Binding a Mixed Apolar and Charged Surface on a Thermogladius Exosome Protein

A surface that interleaves leucines with charged residues poses a chemical problem: a binder must cover the apolar side chains without stripping water from nearby charges and leaving them unpaired. The site considered here, on an exosome protein from Thermogladius, is of this kind, and the binder is a helical miniprotein of 70 residues. All structures and binding changes described are computed, and none is confirmed by measurement.

Target sequence: MERGRKEEVKLGVKEVEVSTHCHATEDCSRVLVALHNVIPAELRDRVRVEEEDLEGFYGNRIKVMKIRVGEKGVLENILRNLGKTDRSLLNASLDLRFDGRTGRFFIRLDKQSLFQGKFVLNDADDVVKVVVHFKGLKNVNELRSLLDSIPGE

Starting binder sequence: MSELEKIYEELKKESSKRFKSDEKPSKKFQELLQKFLKLPIEEKKSPEGEFIMRLFRLLFGGKEIKKYIV

The two are predicted to dock like this:
């Protein structure tokens, strides 16, 4: 085993951003539950929800809700809770979801499913967006290896 | 390059825009889906074809994809 290699690449999570919109027709307390459900229970009391009010063309209100966490536990929580089919599809489509120039990995989750505590991929418009920012991760093959190393339940 | 591979390459371009900018499904996604559906059944049933169909379902929000099938 080669240890202490002169050019060791440490794969780590710099930040995870979890965000969604609460539309004027929605109950924002329920949307907030969906947002928090992405976060592992042990971290929920240690995160802060950032809110920004936006106004649409006709004066309709949109509230943007974000959580930023410097912990890989959020990514691990997502991967443990995705069904086998969705996890397989995510792994097979990494080249669509990873920006190697910035080290950012994009996951989109079904908002209504998240309110119910279920993790379901959904690449449509009204979703919970997860952006994982990695340190030193340069390409899809490194990402695939990292994801394969994260245990499922 | 096979027609299936051409569809996938275009799908990658359009999907990357969605993931980075939250753009709604473009007319291009609908056009690519129609091209895919017209392929011979053996291509659509191939492992690659089934994978691409699953990507289309995600992009159109699962059950909503029927709204875009001609």
């Amino acid at each position: 085993m080669e240890r202490g290699r002169k050019e060791e690449v440490k794969l780590g999570v710099k930040e995870v951003e979890v965000s969604t919109h609460c539309h004027a027709t929605e109950d924002c307390s329920r949307v907030l539950v969906a947002l928090h459900n992405v976060i592992p229970a042990e971290l929920r009391d240690r995160v802060r929800v950032e809110e920004e009010d936006l106004e649409g063309f006709y004066g309709n209100r949109i509230k943007v809700m974000k959580i930023r966490v410097g912990e890989k536990g959020v990514l691990e929580n997502i991967l443990r809770n995705l069904g086998k089919t969705d996890r397989s599809l995510l792994n097979a489509s990494l080249d669509l979801r990873f920006d190697g120039r910035t080290g950012r990995f994009f996951i989109r989750l079904d908002k209504q499913s998240l309110f119910q505590g279920k993790f379901v991929l959904n690449d449509a418009d009204d979703v919970v967006k997860v952006v994982v920012h990695f340190k030193g991760l340069k390409n899809v093959n490194e990402l695939r290896s990292l994801l394969d190393s994260i245990p499922g339940e | 390059m096979s027609e299936l591979e051409k569809i996938y390459e275009e799908l990658k371009k359009e999907s990357s825009k969605r993931f980075k900018s939250d753009e709604k499904p473009s007319k291009k996604f609908q056009e690519l889906l129609q091209k895919f559906l017209k392929l011979p059944i053996e291509e659509k049933k191939s492992p690659e074809g089934e994978f691409i169909m699953r990507l289309f379902r995600l992009l159109f929000g699962g059950k909503e994809i029927k709204k875009y099938i001609v």

The target presents a helical stretch bearing Leu89, Ala92, Asp95, Leu96 and Arg97, strands bearing Phe106, Arg108 and Lys129, and an acidic loop from Leu121 to Asp125. The binder meets these mainly with its first and fourth helices. Each candidate is made from, and compared with, the best design so far, called the template. Replacements are always in the binder, and every residue numbered above 70 belongs to the target.

1. Lys24Arg with Phe51Tyr: a much worse binder, by prediction. In the template, Lys24 lies in a loop against the target's Asp125, while Phe51, in the fourth helix, rests on Leu89, Ala92 and Ser93. The candidate cannot be placed reliably on the target. A hydroxyl may be hard to accommodate on that largely apolar patch, but the bulkier charged group at position 24 could equally be responsible.

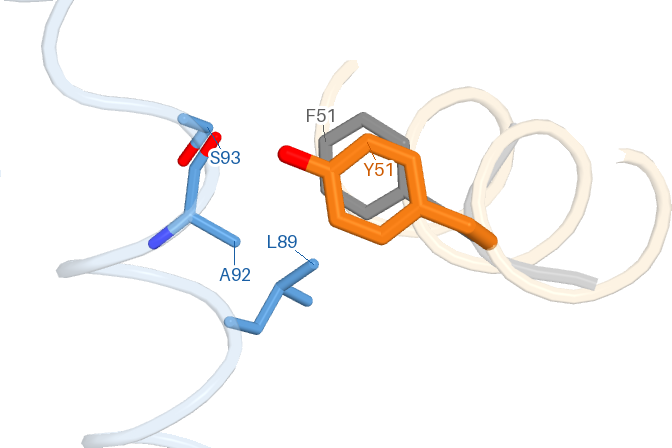
Phe51Tyr, overlaid on the template's pose near target Leu89, Ala92 and Ser93, with the old side chain gray, the new one orange and target residues blue. Dashes in these pictures mark polar contacts in a single prediction; only those that persist from model to model count as bonds in the text.

2. The binder with Lys12Pro and Phe19Gln is predicted to be a far weaker hit than the template. Both positions lie in the first helix, where Lys12 forms a salt bridge with Asp95 and leans on Leu96, and Phe19 contacts Leu96, Arg97, Phe106, Arg108 and Asp123. No dependable complex emerges. Proline lacks the amide hydrogen that a helix needs, and glutamine puts a polar group where a ring was packed, so either could be at fault.

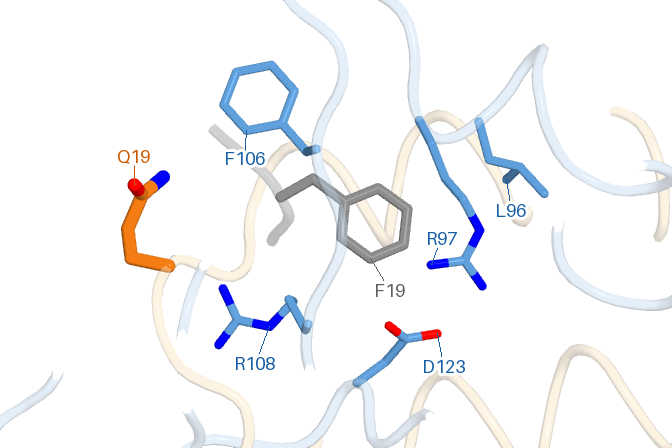
Phe19Gln, overlaid on the template's pose among target Leu96, Arg97, Phe106, Arg108 and Asp123.

3. What Lys12Arg and Leu59Phe do together is reduce predicted binding. Arginine keeps the charge with which Lys12 pairs with Asp95, and phenylalanine enlarges a fourth-helix residue that only grazes Asp123 and Ala124. The candidate's binding mode is uncertain, and the template's contacts offer no clear explanation for the loss.

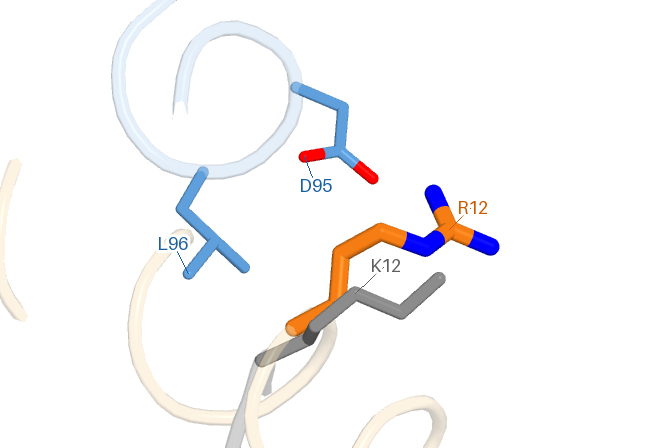
Lys12Arg beside target Asp95 and Leu96.

4. In the Leu58Tyr variant, the binder's modelled hold on the target is much weaker. Leu58, in the fourth helix, fits against Leu89, Leu121 and Asp123, and its backbone forms a hydrogen bond with that of Asp123. With tyrosine there is no reliable pose. Since this replacement stands alone, the loss belongs to position 58, where a long, rigid ring probably does not fit the space between the target's helix and loop.

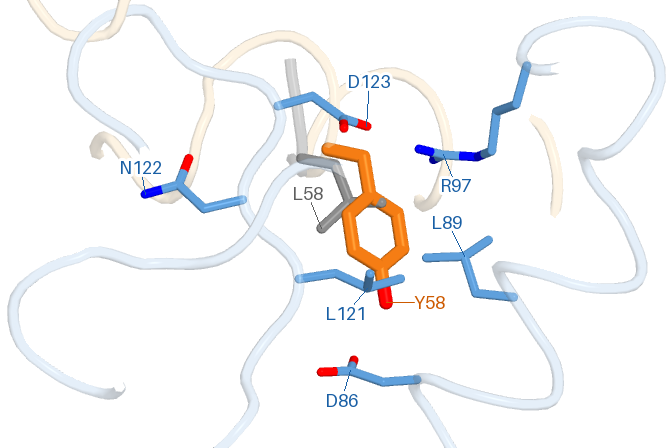
Leu58Tyr, overlaid on the template's pose near target Leu89, Leu121 and Asp123.

5. Phe19Leu, compared with the template, is predicted to enhance affinity greatly. Leucine keeps the contacts with Leu96, Arg97 and Asp123 and gives up those with Phe106 and Arg108. The binder's Lys20 gains packing against Arg97, while Lys24 loses its packing against Asp125. A compact, branched side chain may let the first helix settle more comfortably, even though it touches less of the target itself. This candidate becomes the template.

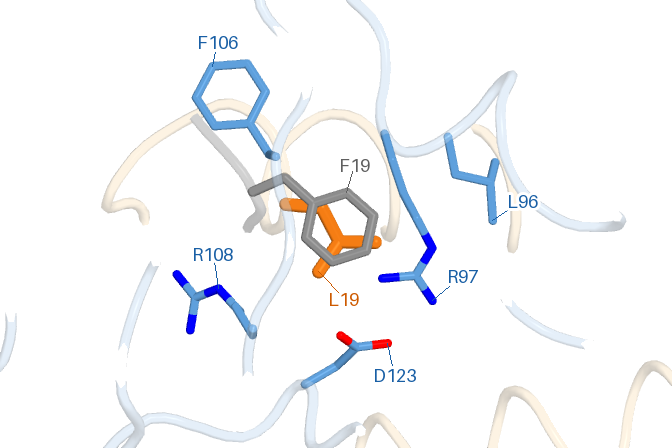
Phe19Leu among target Leu96, Arg97, Phe106, Arg108 and Asp123.

6. Leu55Arg: a far worse binder in the calculation. Leu55 extends from the fourth helix onto the target's Leu96, an apolar contact that shields both side chains from water. The arginine variant finds no convincing position on the target. The likely cause is the cost of bringing a large, charged group into this hydrophobic contact.

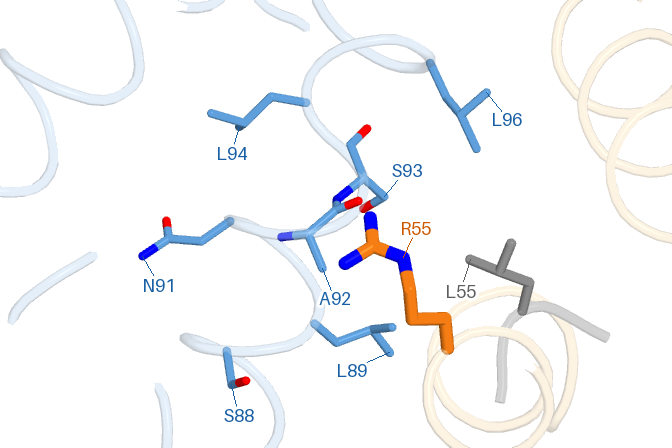
Leu55Arg, overlaid on the template's pose near target Leu89, Ala92, Ser93 and Leu96.

7. The binder with Leu19Glu and Leu59Gln is computed to be a much weaker hit than the template. Leu19 rests on Leu96, Arg97 and Asp123, whereas Leu59 only brushes the acidic loop. The model yields no trustworthy complex. Although glutamate might seem a partner for Arg97, it would also approach Asp123 and remove apolar cover from Leu96. The glutamine may contribute as well.

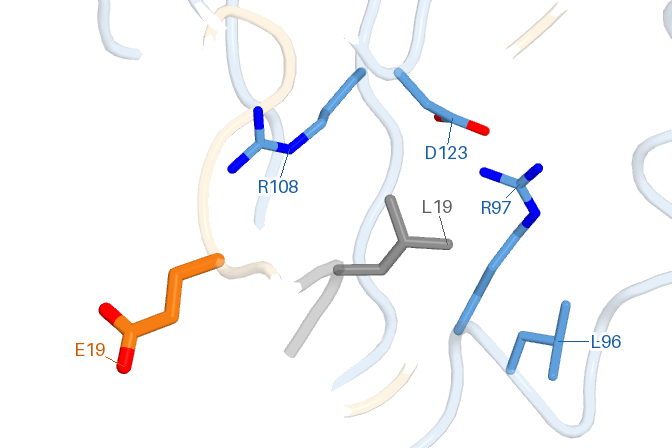
Leu19Glu, overlaid on the template's pose near target Leu96, Arg97, Arg108 and Asp123.

8. The joint effect of Ser16Glu and Leu55Asn is to reduce predicted binding sharply. Ser16, in the first helix, lightly touches Leu96, and Leu55 packs against the same target residue. How the candidate would sit is unresolved. Both replacements bring strongly polar groups toward an apolar side chain, a plausible source of the loss, though their shares cannot be separated.

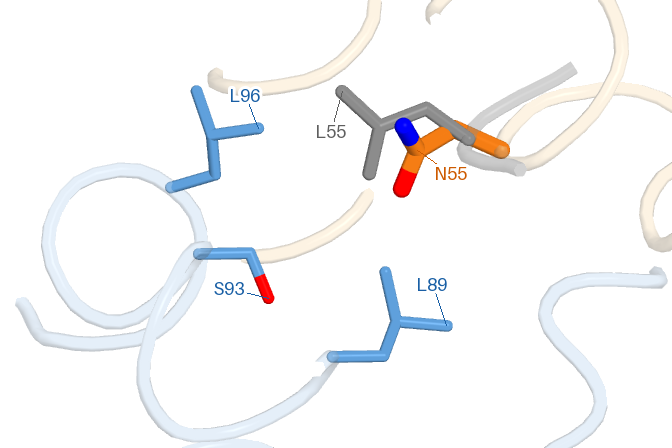
Leu55Asn beside target Leu89, Ser93 and Leu96.

9. In the variant with Lys12Ile and Leu19Glu, the binder's hold is expected to be far weaker. In this template both original residues lie against Leu96, and Leu19 also meets Arg97 and Asp123. Again no pose is well defined. Glutamate at position 19 now accompanies a large loss with two different partners, which casts suspicion on it without clearing the isoleucine.

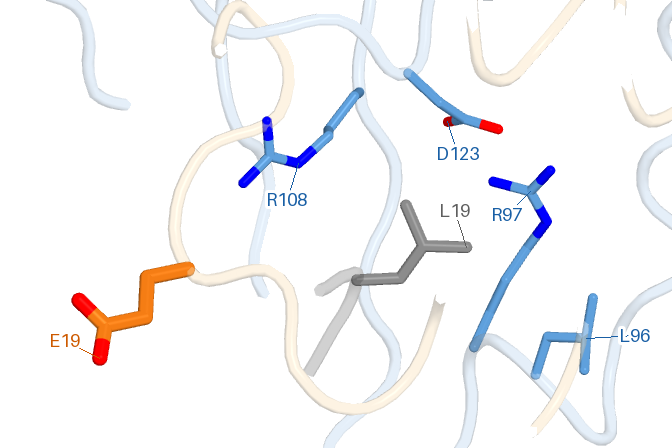
Leu19Glu, overlaid on the template's pose, with target Leu96, Arg97, Arg108 and Asp123 around it.

10. Lys20Val with Gly61Thr is predicted to reduce affinity severely. Lys20, in the first helix, now runs along Leu96, Arg97, Phe98, Asp99 and Phe106 and forms hydrogen bonds to the backbone of Asp95 and Phe98. Gly61 sits in a loop just within reach of Asn122 and Ala124. The candidate has no settled binding mode. Valine offers neither the length of lysine nor its amine, and threonine may restrict a loop conformation that glycine allows.

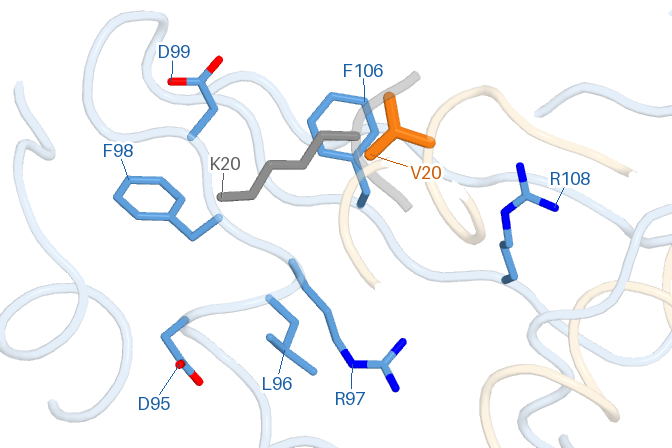
Lys20Val, overlaid on the template's pose near target Asp95, Leu96, Arg97, Phe98, Asp99 and Phe106.

11. Lys20His with Leu58Ala: a much worse predicted binder. The pair alters both the lysine that reaches the backbone of Asp95 and Phe98 and the leucine that lies between Leu89 and Leu121, and the complex cannot be modelled with confidence. Histidine can form hydrogen bonds but may be too short and rigid to make these, while alanine would leave the space at position 58 largely empty. Either could account for the result.

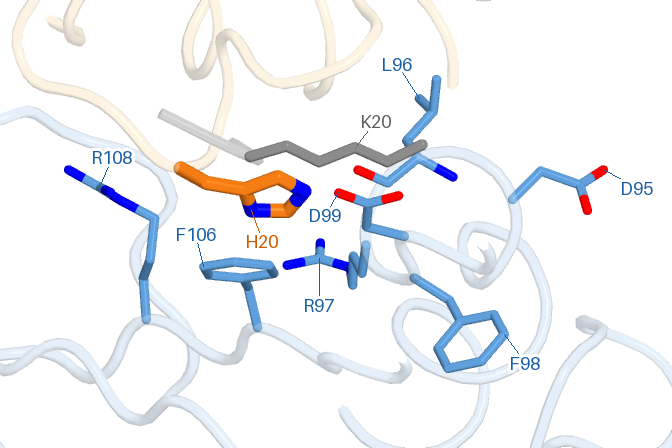
Lys20His beside target Asp95, Leu96, Arg97, Phe98, Asp99 and Phe106.

12. The binder with Glu23Asp and Leu59Ile is predicted to be a stronger hit than the template. Glu23, in a loop, has no persistent target contact, and Asp23 merely grazes Asp125. Ile59 touches Asp123 and Ala124 as lightly as leucine does. The larger changes occur elsewhere: the binder's Tyr8 gains a hydrogen bond to Asp95 and packing on Leu96, and Lys12 comes to rest on Asp95. Meanwhile, the Arg18 salt bridge to Asp125, the Leu19 contact with Asp123 and the Lys20 bond to the Asp95 backbone disappear. The benefit may come from a small shift in seating, and it cannot be assigned to either replacement. Both are carried into the new template.

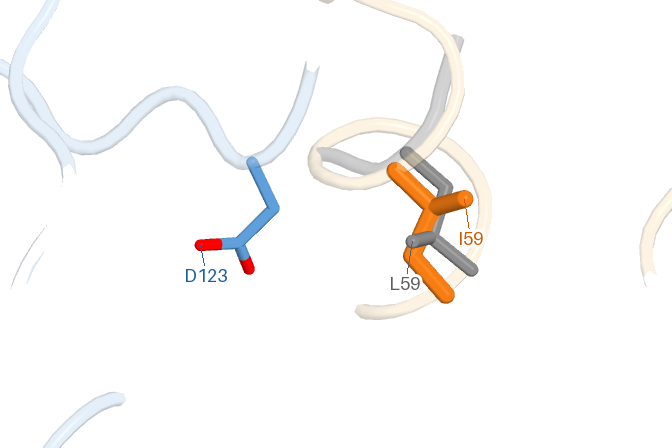
Leu59Ile beside target Asp123.

13. What Asp23Glu and Leu55Met do in combination is reduce computed binding. Restoring glutamate removes the faint contact with Asp125. Leu55 packs against Leu89 in this template, whereas methionine only skims Leu96. Also lost are the Lys12 salt bridge with Asp95, the Leu19 contact with Asp99 and a backbone hydrogen bond between Leu58 and Ala124. Both helices appear to loosen, but the pairing leaves the cause open.

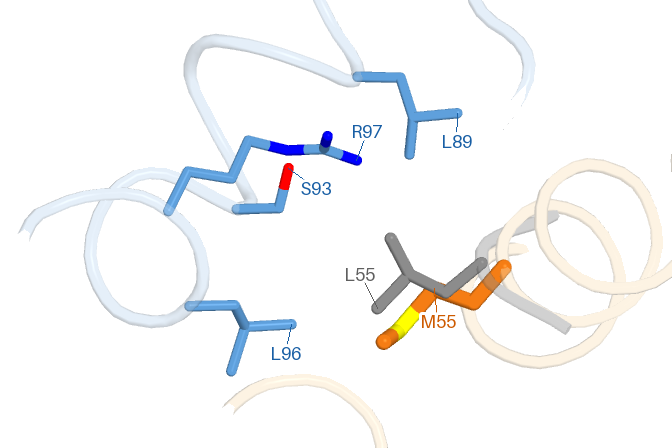
Leu55Met near target Leu89, Ser93, Leu96 and Arg97.

14. In the variant with Leu19Met and Lys24Arg, the predicted hold on the target is much weaker. Methionine keeps the contacts that Leu19 makes here with Arg97 and Phe106, and exchanges Asp99 for Leu96. Lys24 packs against Asp125 and forms a salt bridge with it, whereas arginine hardly reaches it. The backbone bond from Leu58 to Ala124 also goes. A weaker grip on the acidic loop is a reasonable explanation, and Lys24Arg also features in the loss of candidate 1, but neither replacement is tested alone.

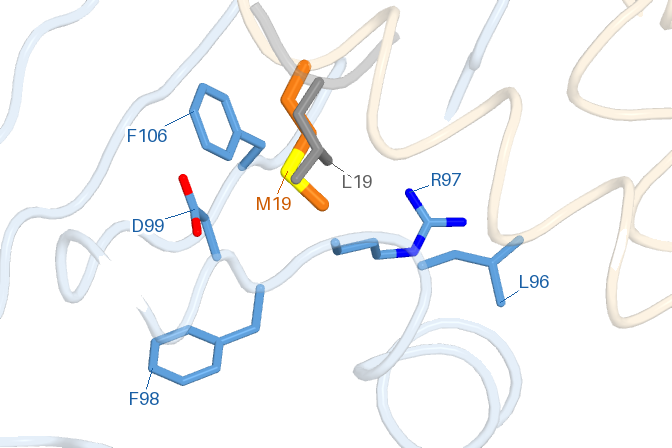
Leu19Met among target Leu96, Arg97, Phe98, Asp99 and Phe106.

15. Arg18Tyr with Leu55Met is predicted to enhance affinity for the target. Arg18, in the first helix, forms hydrogen bonds to the backbone of Asp123 and Ala124, but holds its positive charge close to the target's Arg108. Tyrosine removes that repulsion, forms a hydrogen bond with Arg108, packs against Arg108 and Asp123, and extends the backbone bonding to Asp125. Met55 again trades packing on Leu89 for a light touch on Leu96. Elsewhere, Ser16 gains contact with Leu96, Leu19 returns to Asp123 and Lys20 recovers its bond to the Asp95 backbone, while Tyr8 loses its contacts with Asp95 and Leu96, and Lys12 its packing on Asp95. The contacts suggest tyrosine as the source of the gain, although no variant isolates it. Both replacements enter the template.

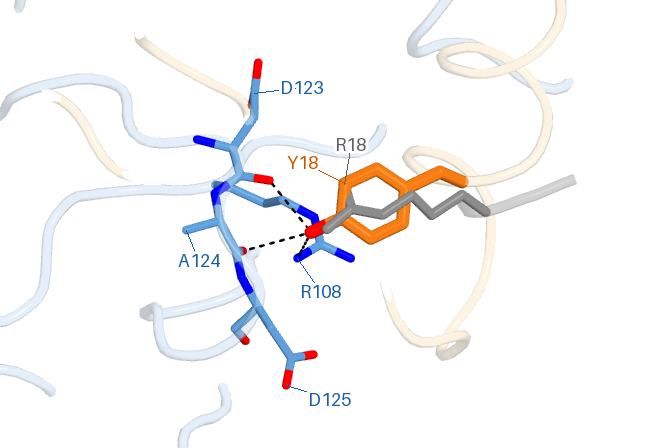
Arg18Tyr beside target Arg108, Asp123, Ala124 and Asp125.

16. Arg54Gln with Val70Asn: essentially no change in predicted binding. Arg54, in the fourth helix, lies against Thr85 and Leu89, and glutamine retains only the Leu89 contact. Leu58 also loses its packing on Leu89. The terminal position 70 makes no lasting contact as either valine or asparagine. The charge at position 54 thus seems dispensable in this setting, but with no gain the template is unchanged.

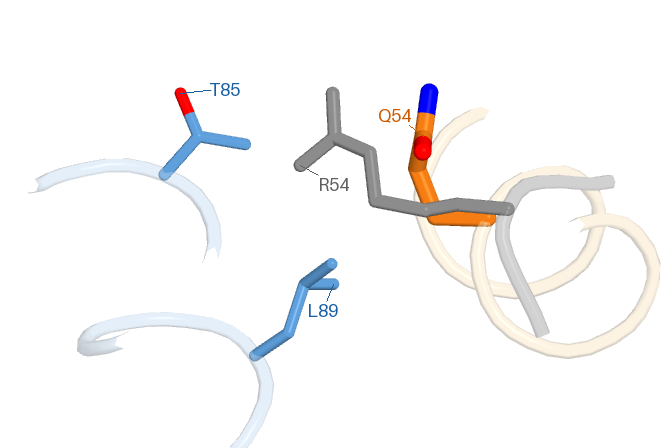
Arg54Gln beside target Thr85 and Leu89.

17. The binder with Lys66Met is predicted to be a far weaker hit than the template. Position 66 lies in the fifth helix, and neither side chain makes steady contact with the target. The only change noted at the interface is an added hydrogen bond, involving backbone, between the binder's Tyr18 and Arg108, so the contacts do not explain the loss. An effect on the binder's own fold or overall charge is conceivable. The replacement is not kept.

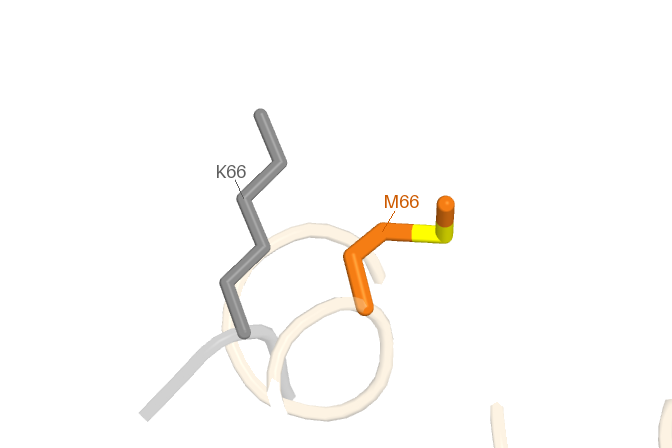
Lys66Met, with no target residue near enough to be drawn.

The best design overall is candidate 15, which carries Arg18Tyr, Phe19Leu, Glu23Asp, Leu55Met and Leu59Ile. Its interface is modelled with confidence, and it is predicted to bind far better than the starting design.

Final binder sequence: MSELEKIYEELKKESSKYLKSDDKPSKKFQELLQKFLKLPIEEKKSPEGEFIMRMFRLIFGGKEIKKYIV

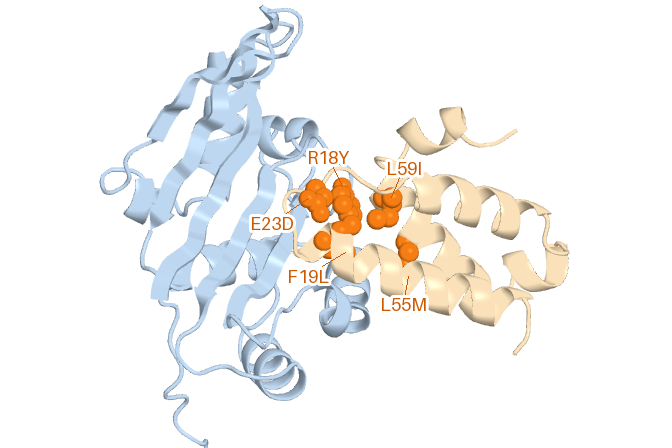
The final complex, with the target pale blue, the binder pale orange and the side chains that differ from the start shown as orange spheres.

The predictions favor a binder that covers the target's leucines while forming hydrogen bonds to its exposed backbone. On the first helix, they favor leucine over phenylalanine at position 19, against Arg97 and Asp123. Lysine at position 20 supplies a long chain to pack along Leu96, Arg97, Phe98 and Phe106, and an amine to reach the backbone, while Lys12 and Ser16 add cover for Leu96. Tyrosine appears to suit position 18, where a neutral ring can lie against Arg108 and bond to the acidic loop. In the binder's adjoining loop, Asp22 and Lys24 provide complementary charges for Lys129 and Asp125.

On the fourth helix, the favored design keeps Phe51 over Ala92, an apolar residue at position 55, and leucine at position 58, where side-chain packing on Leu89 and Leu121 accompanies backbone bonds to Asp123 and Ala124. Position 54 appears more permissive. The clearest things to avoid, each from a single replacement, are arginine at 55, tyrosine at 58 and methionine at 66, the last despite its lack of target contact. Paired replacements argue more tentatively against polar residues at 19 and 55, shorter side chains at 20, arginine at 24 and proline within the first helix.